# Tuning a nanobody against ribosomal protein uS8

Our target is uS8, a protein of the small ribosomal subunit. The site is a stretch of beta strands and neighboring loops, where charged and polar side chains lie alongside hydrophobic ones.

The target sequence is: MVHMNVLADALKSINNAEKRGKHQVLIRPCSKVIVRFLTVMMKHGYIGEFEITDDHRAGKIVVNLTGRLNKCGVINLEKWQNNLLPSRQFGFIVLTTSAGIMDHEEARRKHTGGKILGVFF

The starting binder, a nanobody (VHH), is: QVQLQESGGGLVQPGGSLRLSCAASGSIFGLLGMGWYRQPPGKQREWVATIFGSGRPSYADSVKGRFAISRDNAKNTVYLQMNDLKPEDTAVYYCNASDEDDDSWGQGTQVTVSS

The two are predicted to dock like this:
Amino acid sequence: MVHMNVLADALKSINNAEKRGKHQVLIRPCSKVIVRFLTVMMKHGYIGEFEITDDHRAGKIVVNLTGRLNKCGVINLEKWQNNLLPSRQFGFIVLTTSAGIMDHEEARRKHTGGKILGVFF
Amino acid sequence: QVQLQESGGGLVQPGGSLRLSCAASGSIFGLLGMGWYRQPPGKQREWVATIFGSGRPSYADSVKGRFAISRDNAKNTVYLQMNDLKPEDTAVYYCNASDEDDDSWGQGTQVTVSS
């Protein structure tokens, strides 16, 4: 069994569900990082609303899928500089910063840098 | 695998109301969620409303404030109360149920809003 990152597994489940044309996906476990990543995706309309429920374990998340999301994933890069344009012409880079998890547009507005957490497009 | 049967469609005047029902052949407890979709004439199927396992509803912007989704777990039935109906609400309405493996769909019920 290989689980390198709980977030990576969650984003993989979303990718698989979108490829199968499903309208909802179950994510286990629930974590603060996952919830914040999904919140950024929902803010930009790439996924629908989601709900966190107690499953008597580490929690679960049910996510509505809109069909707008092409792919999402974790990226293991050391640093993102807030004064650089993103390398991707489309989509969003999600960062972990001292001020929290946010997309690259918000980080630019706040003049903050951070470590790249993932992307969605 | 759950089987779904919609009912309650019909012809109604603009401004009127209808209540759609979706009866499931088995327990709806434990499903990820249930919802309503519609296919207007000549268009693709579009999302209308979802009810999560908790009972919390979610709506498409086009129906928010006019439609209400609810459920009765004892009857394994989901409802869509449609108020203030408009001609653009004319469509075949489908009930959907999601589990981890598959989505299940009903056969659909026709709603026509016309004077």

Nothing here comes from a measurement; all structures and outcomes are computed. Numbering runs sequentially along each chain, without an antibody scheme. Each variant is built on and compared with the best design so far, the working design.

## 1. S58Y

The binder's Ser58, in CDR2, hydrogen-bonds to target Glu49. Is S58Y predicted to improve on the starting design? No, it is a step backward. No reliable binding pose emerges, perhaps because tyrosine is too long to reproduce serine's close-range bond.

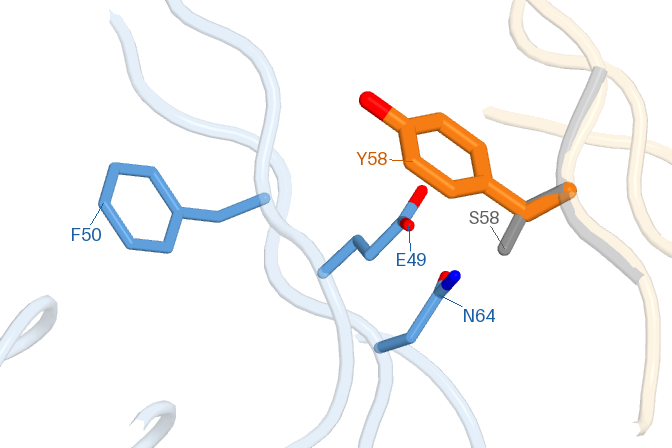
S58Y overlaid on the earlier pose, with the old side chain gray, the new one orange, and target Glu49, Phe50 and Asn64 blue. These views use one predicted model apiece and draw its polar contacts as dashes; the text follows the consensus of the predictions, so the two can differ.

## 2. G33Y

In CDR1, Gly33 makes a backbone hydrogen bond to target Gln24. Is predicted binding impaired by G33Y? Yes, it is. The binder's placement becomes uncertain, and a backbone this close to the target may leave no room for a ring.

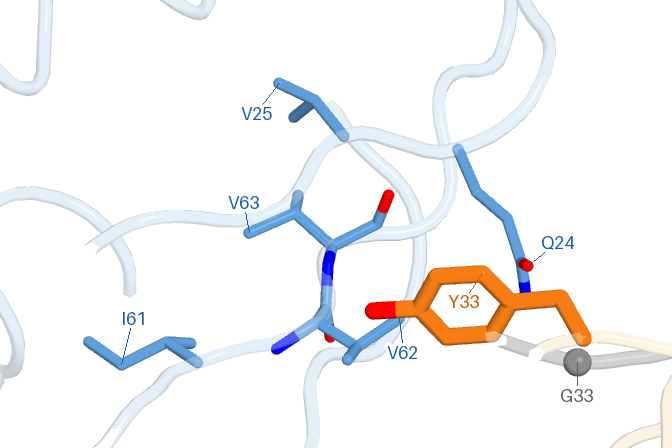
G33Y overlaid on the earlier pose, near target Gln24, Val25 and Val62.

## 3. G53K and E100Y

The binder's Gly53 grazes target Glu51, while its Glu100, in CDR3, rests against target Leu26 and forms a salt bridge with Arg28. Suppose we swap in G53K and E100Y: is that an upgrade? No, it is a predicted downgrade, with no clear pose. Losing the salt bridge could matter, but either substitution may be responsible.

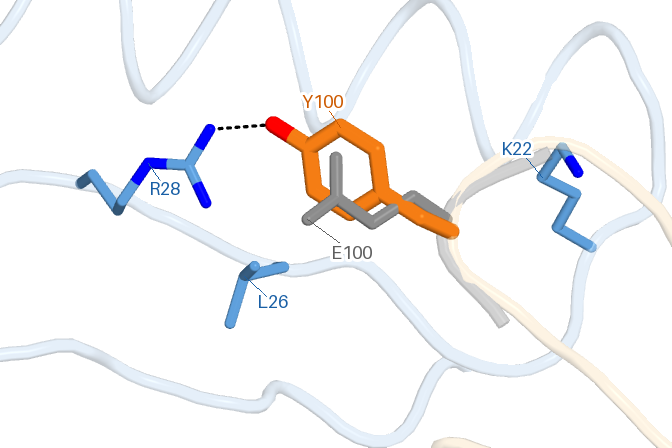
E100Y with target Lys22, Leu26 and Arg28.

## 4. G33H and D103L

The binder's Gly33 bonds to target Gln24, and its Asp103 pairs with target Lys22 and hydrogen-bonds to His23. True or false: G33H with D103L costs some binding. True, in the prediction. The pose is unresolved, though histidine may crowd the interface and leucine cannot replace aspartate's polar contacts.

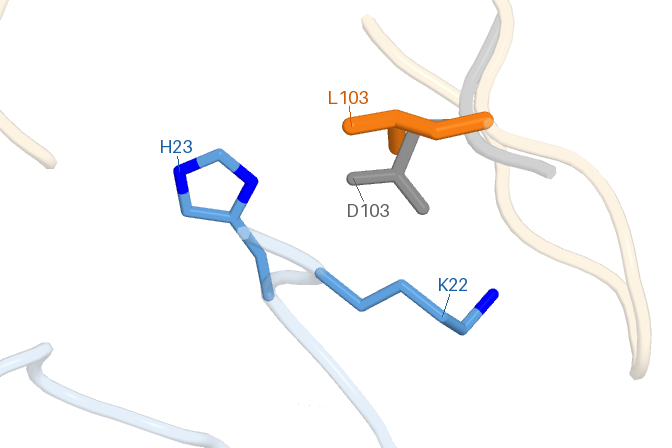
D103L overlaid on the earlier pose, beside target Lys22 and His23.

## 5. L32I and F52V

The binder's Leu32 lies against target Gln24, Val25 and Leu26, and its Phe52 covers target Phe50, Glu51, Val62 and Asn64. Good or bad for predicted binding: L32I with F52V? Bad, and no dependable pose results. Both replacements remain hydrophobic but branch close to the backbone, so shape may be the problem.

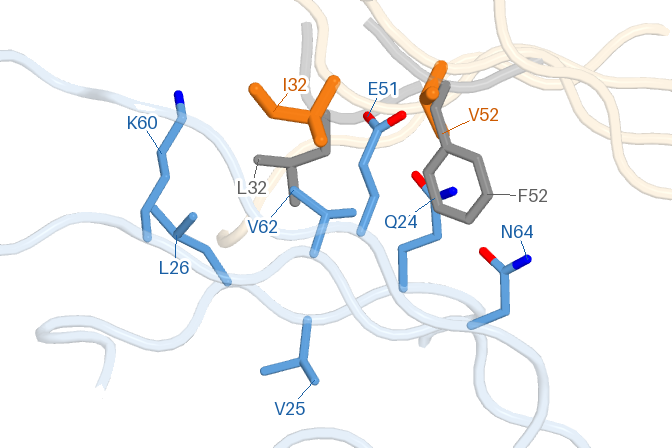
F52V and L32I overlaid on the earlier pose, near target Gln24, Leu26, Val62 and Asn64.

## 6. M34Y

Met34, in CDR1, makes no lasting contact with the target. Does M34Y strengthen binding? Yes, predicted binding is stronger, and this becomes the working design. Tyr34 has no lasting target contact either, so the contacts do not explain the gain.

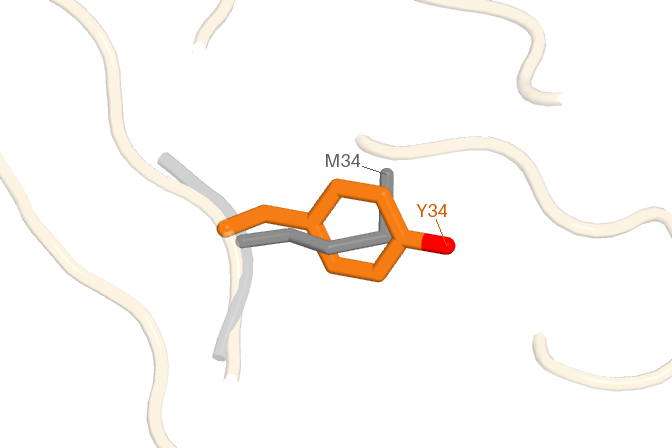
M34Y, with no target residue close enough to draw.

## 7. L32Y and D103V

The binder's Leu32 sits on the target strand around Val25, while its Asp103 pairs with target Lys22 and bonds to the His23 backbone. Are L32Y and D103V predicted to improve on the working design? No, they are a large step backward. With the pose uncertain, extra bulk and a lost charge pair are both plausible causes.

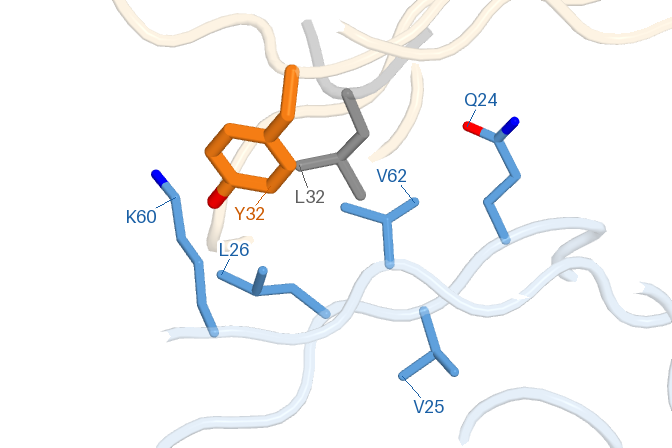
L32Y with target Gln24, Val25, Leu26, Lys60 and Val62.

## 8. F52K and D103N

The binder's Phe52 now spans target Glu49, Phe50, Glu51, Val62 and Asn64, and its Asp103 pairs with target Lys22. Do F52K and D103N impair predicted binding? Yes, severely, leaving no convincing pose. Despite the nearby glutamates, lysine probably covers Val62 poorly, and asparagine gives up the salt bridge.

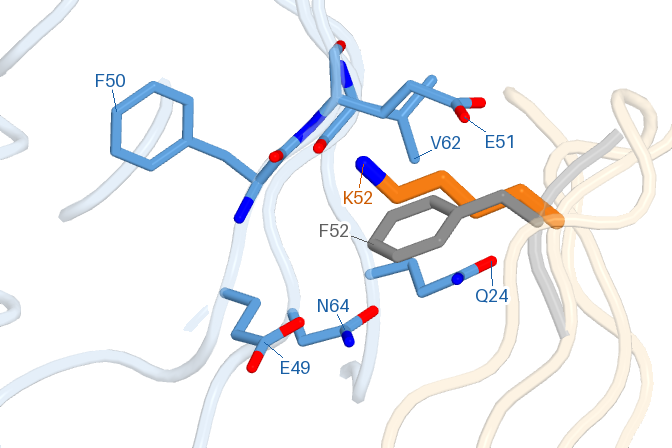
F52K overlaid on the earlier pose, near target Glu49, Glu51, Val62 and Asn64.

## 9. S58K and D99S

The binder's Ser58 bonds to target Glu49, and its Asp99 makes a backbone hydrogen bond to target Lys22. Would swapping in S58K and D99S be an upgrade? No, it is a steep predicted downgrade, without a trustworthy pose. Lysine, like tyrosine, may be too long for position 58, although D99S could also contribute.

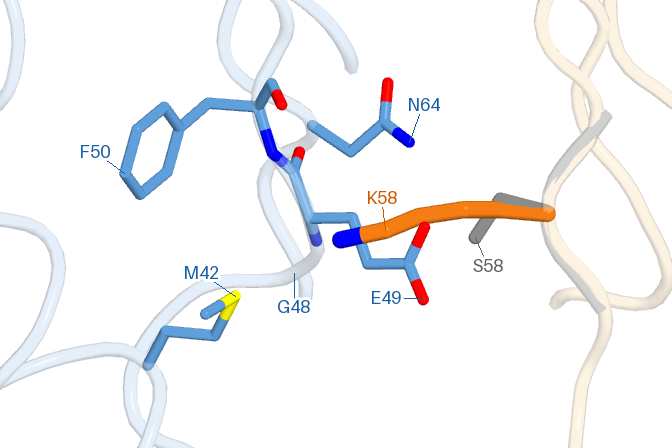
S58K overlaid on the earlier pose, near target Glu49, Phe50 and Asn64.

## 10. F52L

The binder's Phe52 ring lies across the target strands carrying Glu51 and Val62. True or false: F52L alone costs binding. True, and the predicted loss is large. The pose is unsettled, suggesting that in this design the smaller leucine cannot replace the ring's broad contact.

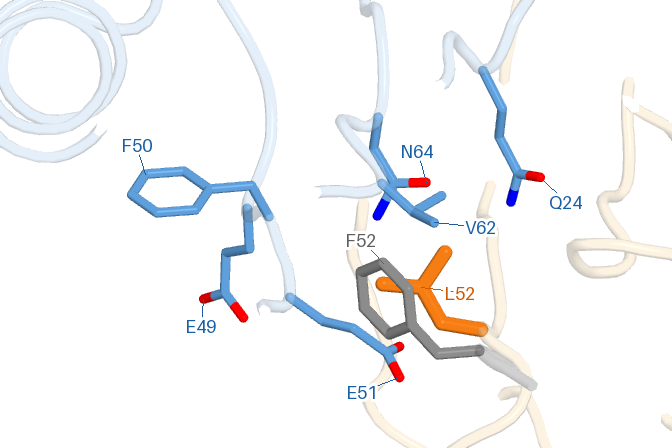
F52L with target Glu49, Phe50, Glu51, Val62 and Asn64.

## 11. L31H and F52L

The binder's Leu31 has no consistent target contact, while its Phe52 covers the patch around target Val62. Good or bad for predicted binding: L31H with F52L? Good, and both join M34Y in the working design.

The pose shifts. His31 meets target Thr53 and Asp55, and Leu52 sits against Glu51, Val62 and Asn64. The backbone hydrogen bond to target Gln24 passes from the binder's Gly33 to Tyr34. Framework Tyr37 gains contact with target Lys22 and a bond to the His23 backbone, while the binder's Leu32 leaves target Gln24 and Leu26.

Only L31H separates this variant from the previous one, so it accounts for the rescue. Histidine's polar ring plausibly suits threonine and aspartate, supporting a pose in which Leu52 fits.

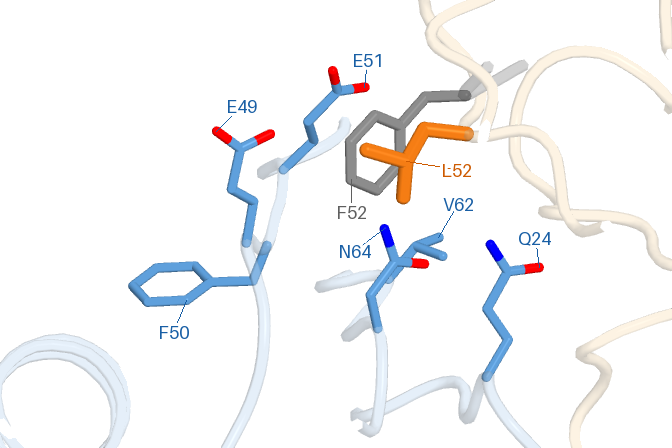
F52L with target Gln24, Glu51, Val62 and Asn64.

## 12. G33F and G53R

The binder's Gly33 now just brushes target Gln24 and Val62, and its Gly53 skims target Glu51. Do G33F and G53R strengthen binding? No, predicted binding is far weaker. No clear pose forms, which fits crowding at position 33, position 53 or both.

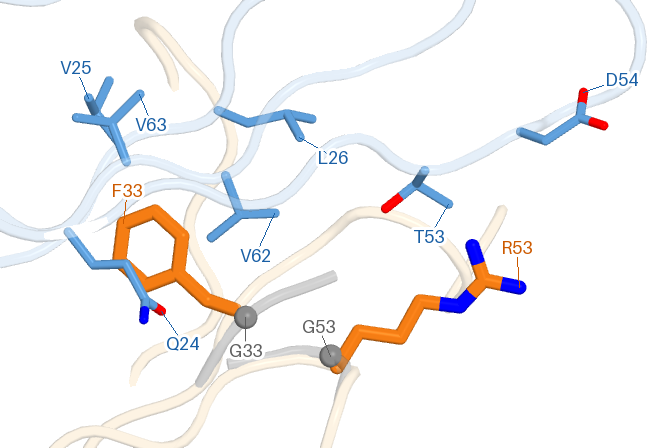
G33F and G53R overlaid on the earlier pose, near target Gln24, Thr53 and Val62.

## 13. L52N and D102Q

The binder's Leu52 contacts target Glu51, Val62 and Asn64, and its Asp102 forms a salt bridge with target Arg20. Is L52N with D102Q predicted to be an improvement? No, it is a big step backward, with an unreliable pose. Asparagine probably suits Val62 poorly, though the charge lost at binder position 102 clouds the comparison.

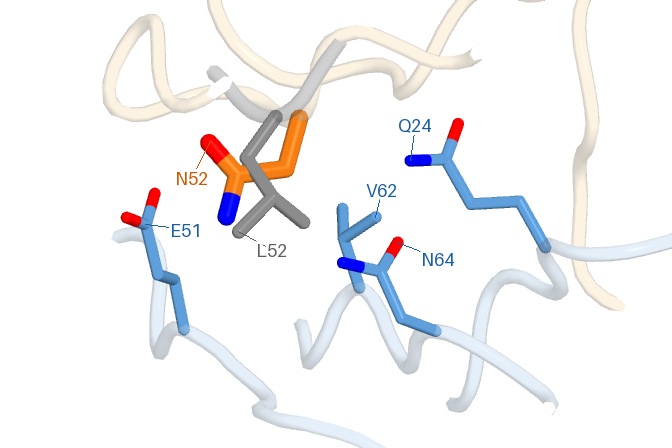
L52N overlaid on the earlier pose, near target Glu51, Val62 and Asn64.

## 14. I51N

The binder's Ile51 makes a backbone hydrogen bond to target Gln24. Is predicted binding impaired by I51N? Yes, badly, and the pose becomes doubtful. Asparagine has the same backbone, so isoleucine's hydrophobic side chain may be what holds this segment in position.

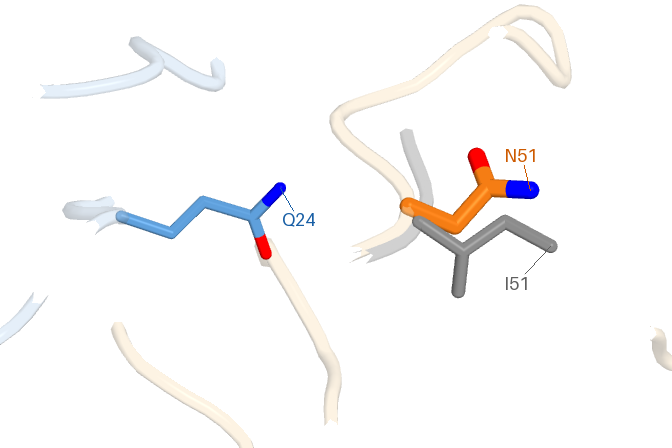
I51N overlaid on the earlier pose, beside target Gln24.

## 15. D99M and D101Q

In CDR3, Asp99 lightly touches target Leu26 and Asp101 has no regular target partner. Suppose we swap in D99M and D101Q: is that an upgrade? No, the prediction is more of a wash, and neither is kept.

Met99 and Gln101 stay just as peripheral. Elsewhere, the binder's Asp103 gains a salt bridge with target Lys22, while its Tyr37 loses contact with that lysine and its Asp102 parts from target Arg20. These changes may roughly cancel.

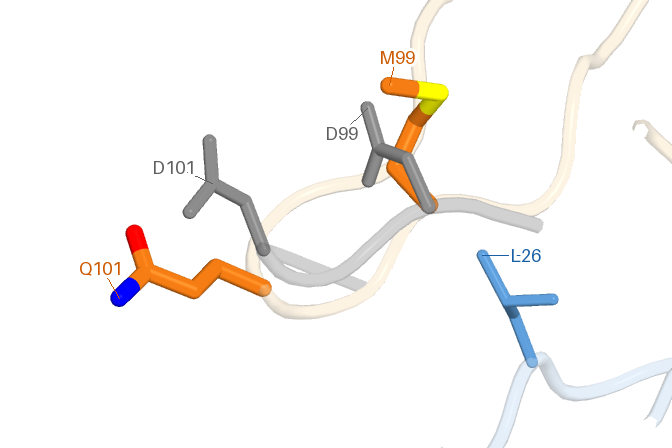
D99M and D101Q with target Leu26.

## 16. L52E and D102P

The binder's Leu52 rests on target Glu51, Val62 and Asn64, and its Asp102 pairs with target Arg20. True or false: L52E with D102P costs binding. True, with a heavy predicted loss and no settled pose. Glutamate may be repelled by target Glu51, and proline could distort CDR3.

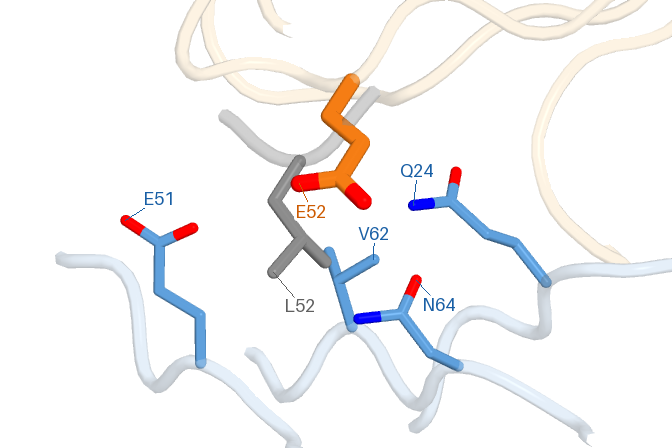
L52E with target Gln24, Glu51, Val62 and Asn64.

## 17. T50N and G53P

The binder's Thr50 leans on target His23 and Gln24, while its Gly53 hardly reaches target Glu51. Good or bad for predicted binding: T50N with G53P? Good, and both are kept.

Asn50 retains threonine's contacts and adds hydrogen bonds to target Asn64 and the His23 backbone. Pro53 nestles against target Glu51, Thr53 and Val62. The amide seems well matched to its polar neighbors, and proline may fill space while stiffening CDR2, but their contributions cannot be separated.

Elsewhere, the binder's Leu32 returns to target Leu26, and its Ser98 trades a bond to target Gln24 for backbone pairing with Leu26. Target Arg20 exchanges the Asp102 salt bridge for a backbone hydrogen bond with binder Asp101, and binder His31 leaves target Thr53.

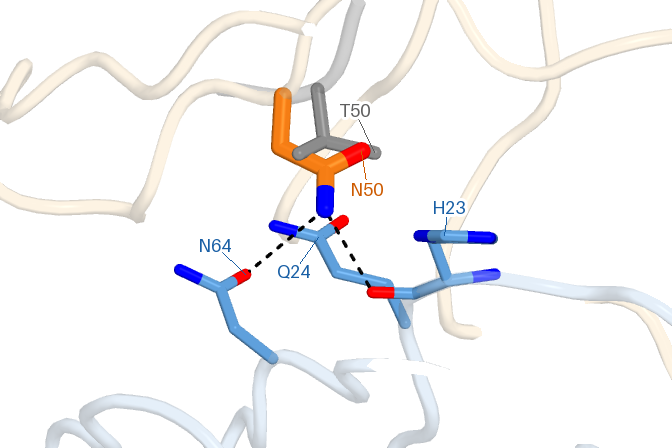
T50N with target His23, Gln24 and Asn64.

## What this target wants

The best design overall carries L31H, M34Y, T50N, F52L and G53P. It is predicted to be far better than the start, with moderate confidence in its modelled interface.

Its sequence is: QVQLQESGGGLVQPGGSLRLSCAASGSIFGHLGYGWYRQPPGKQREWVANILPSGRPSYADSVKGRFAISRDNAKNTVYLQMNDLKPEDTAVYYCNASDEDDDSWGQGTQVTVSS

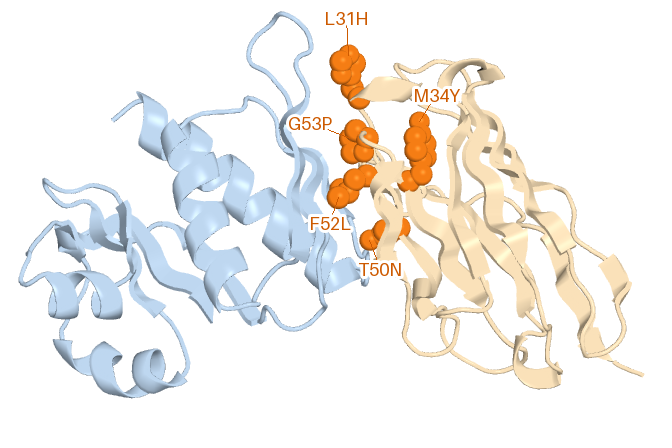
The final complex, with the target pale blue, the binder pale orange and side chains that differ from the start as orange spheres.

The predictions favor a closely fitting CDR2, with hydrophobic Leu52 and compact Pro53 over target Val62 and hydrophobic Ile51 alongside. Polar groups surround them: binder Asn50 bonds to target His23 and Asn64, Ser54 to Glu51, and Arg56 pairs with Glu49.

In CDR1, they favor tyrosine at 34 and histidine at 31, beside target Asp55; Leu52 succeeds only with that histidine present. Backbone hydrogen bonds tie binder positions 34 and 51 to target Gln24, and CDR3 to target Arg20, Lys22 and Leu26. Framework Tyr37 and Trp47 supply aromatic contact around target Lys22 and His23.

The predictions disfavor bulk at binder position 33, long side chains at 58 and asparagine at 51. Polar or charged residues at 52, long basic ones at 53, and replacements for Leu32 or Asp103 also look worth avoiding, though that evidence comes entirely from paired substitutions.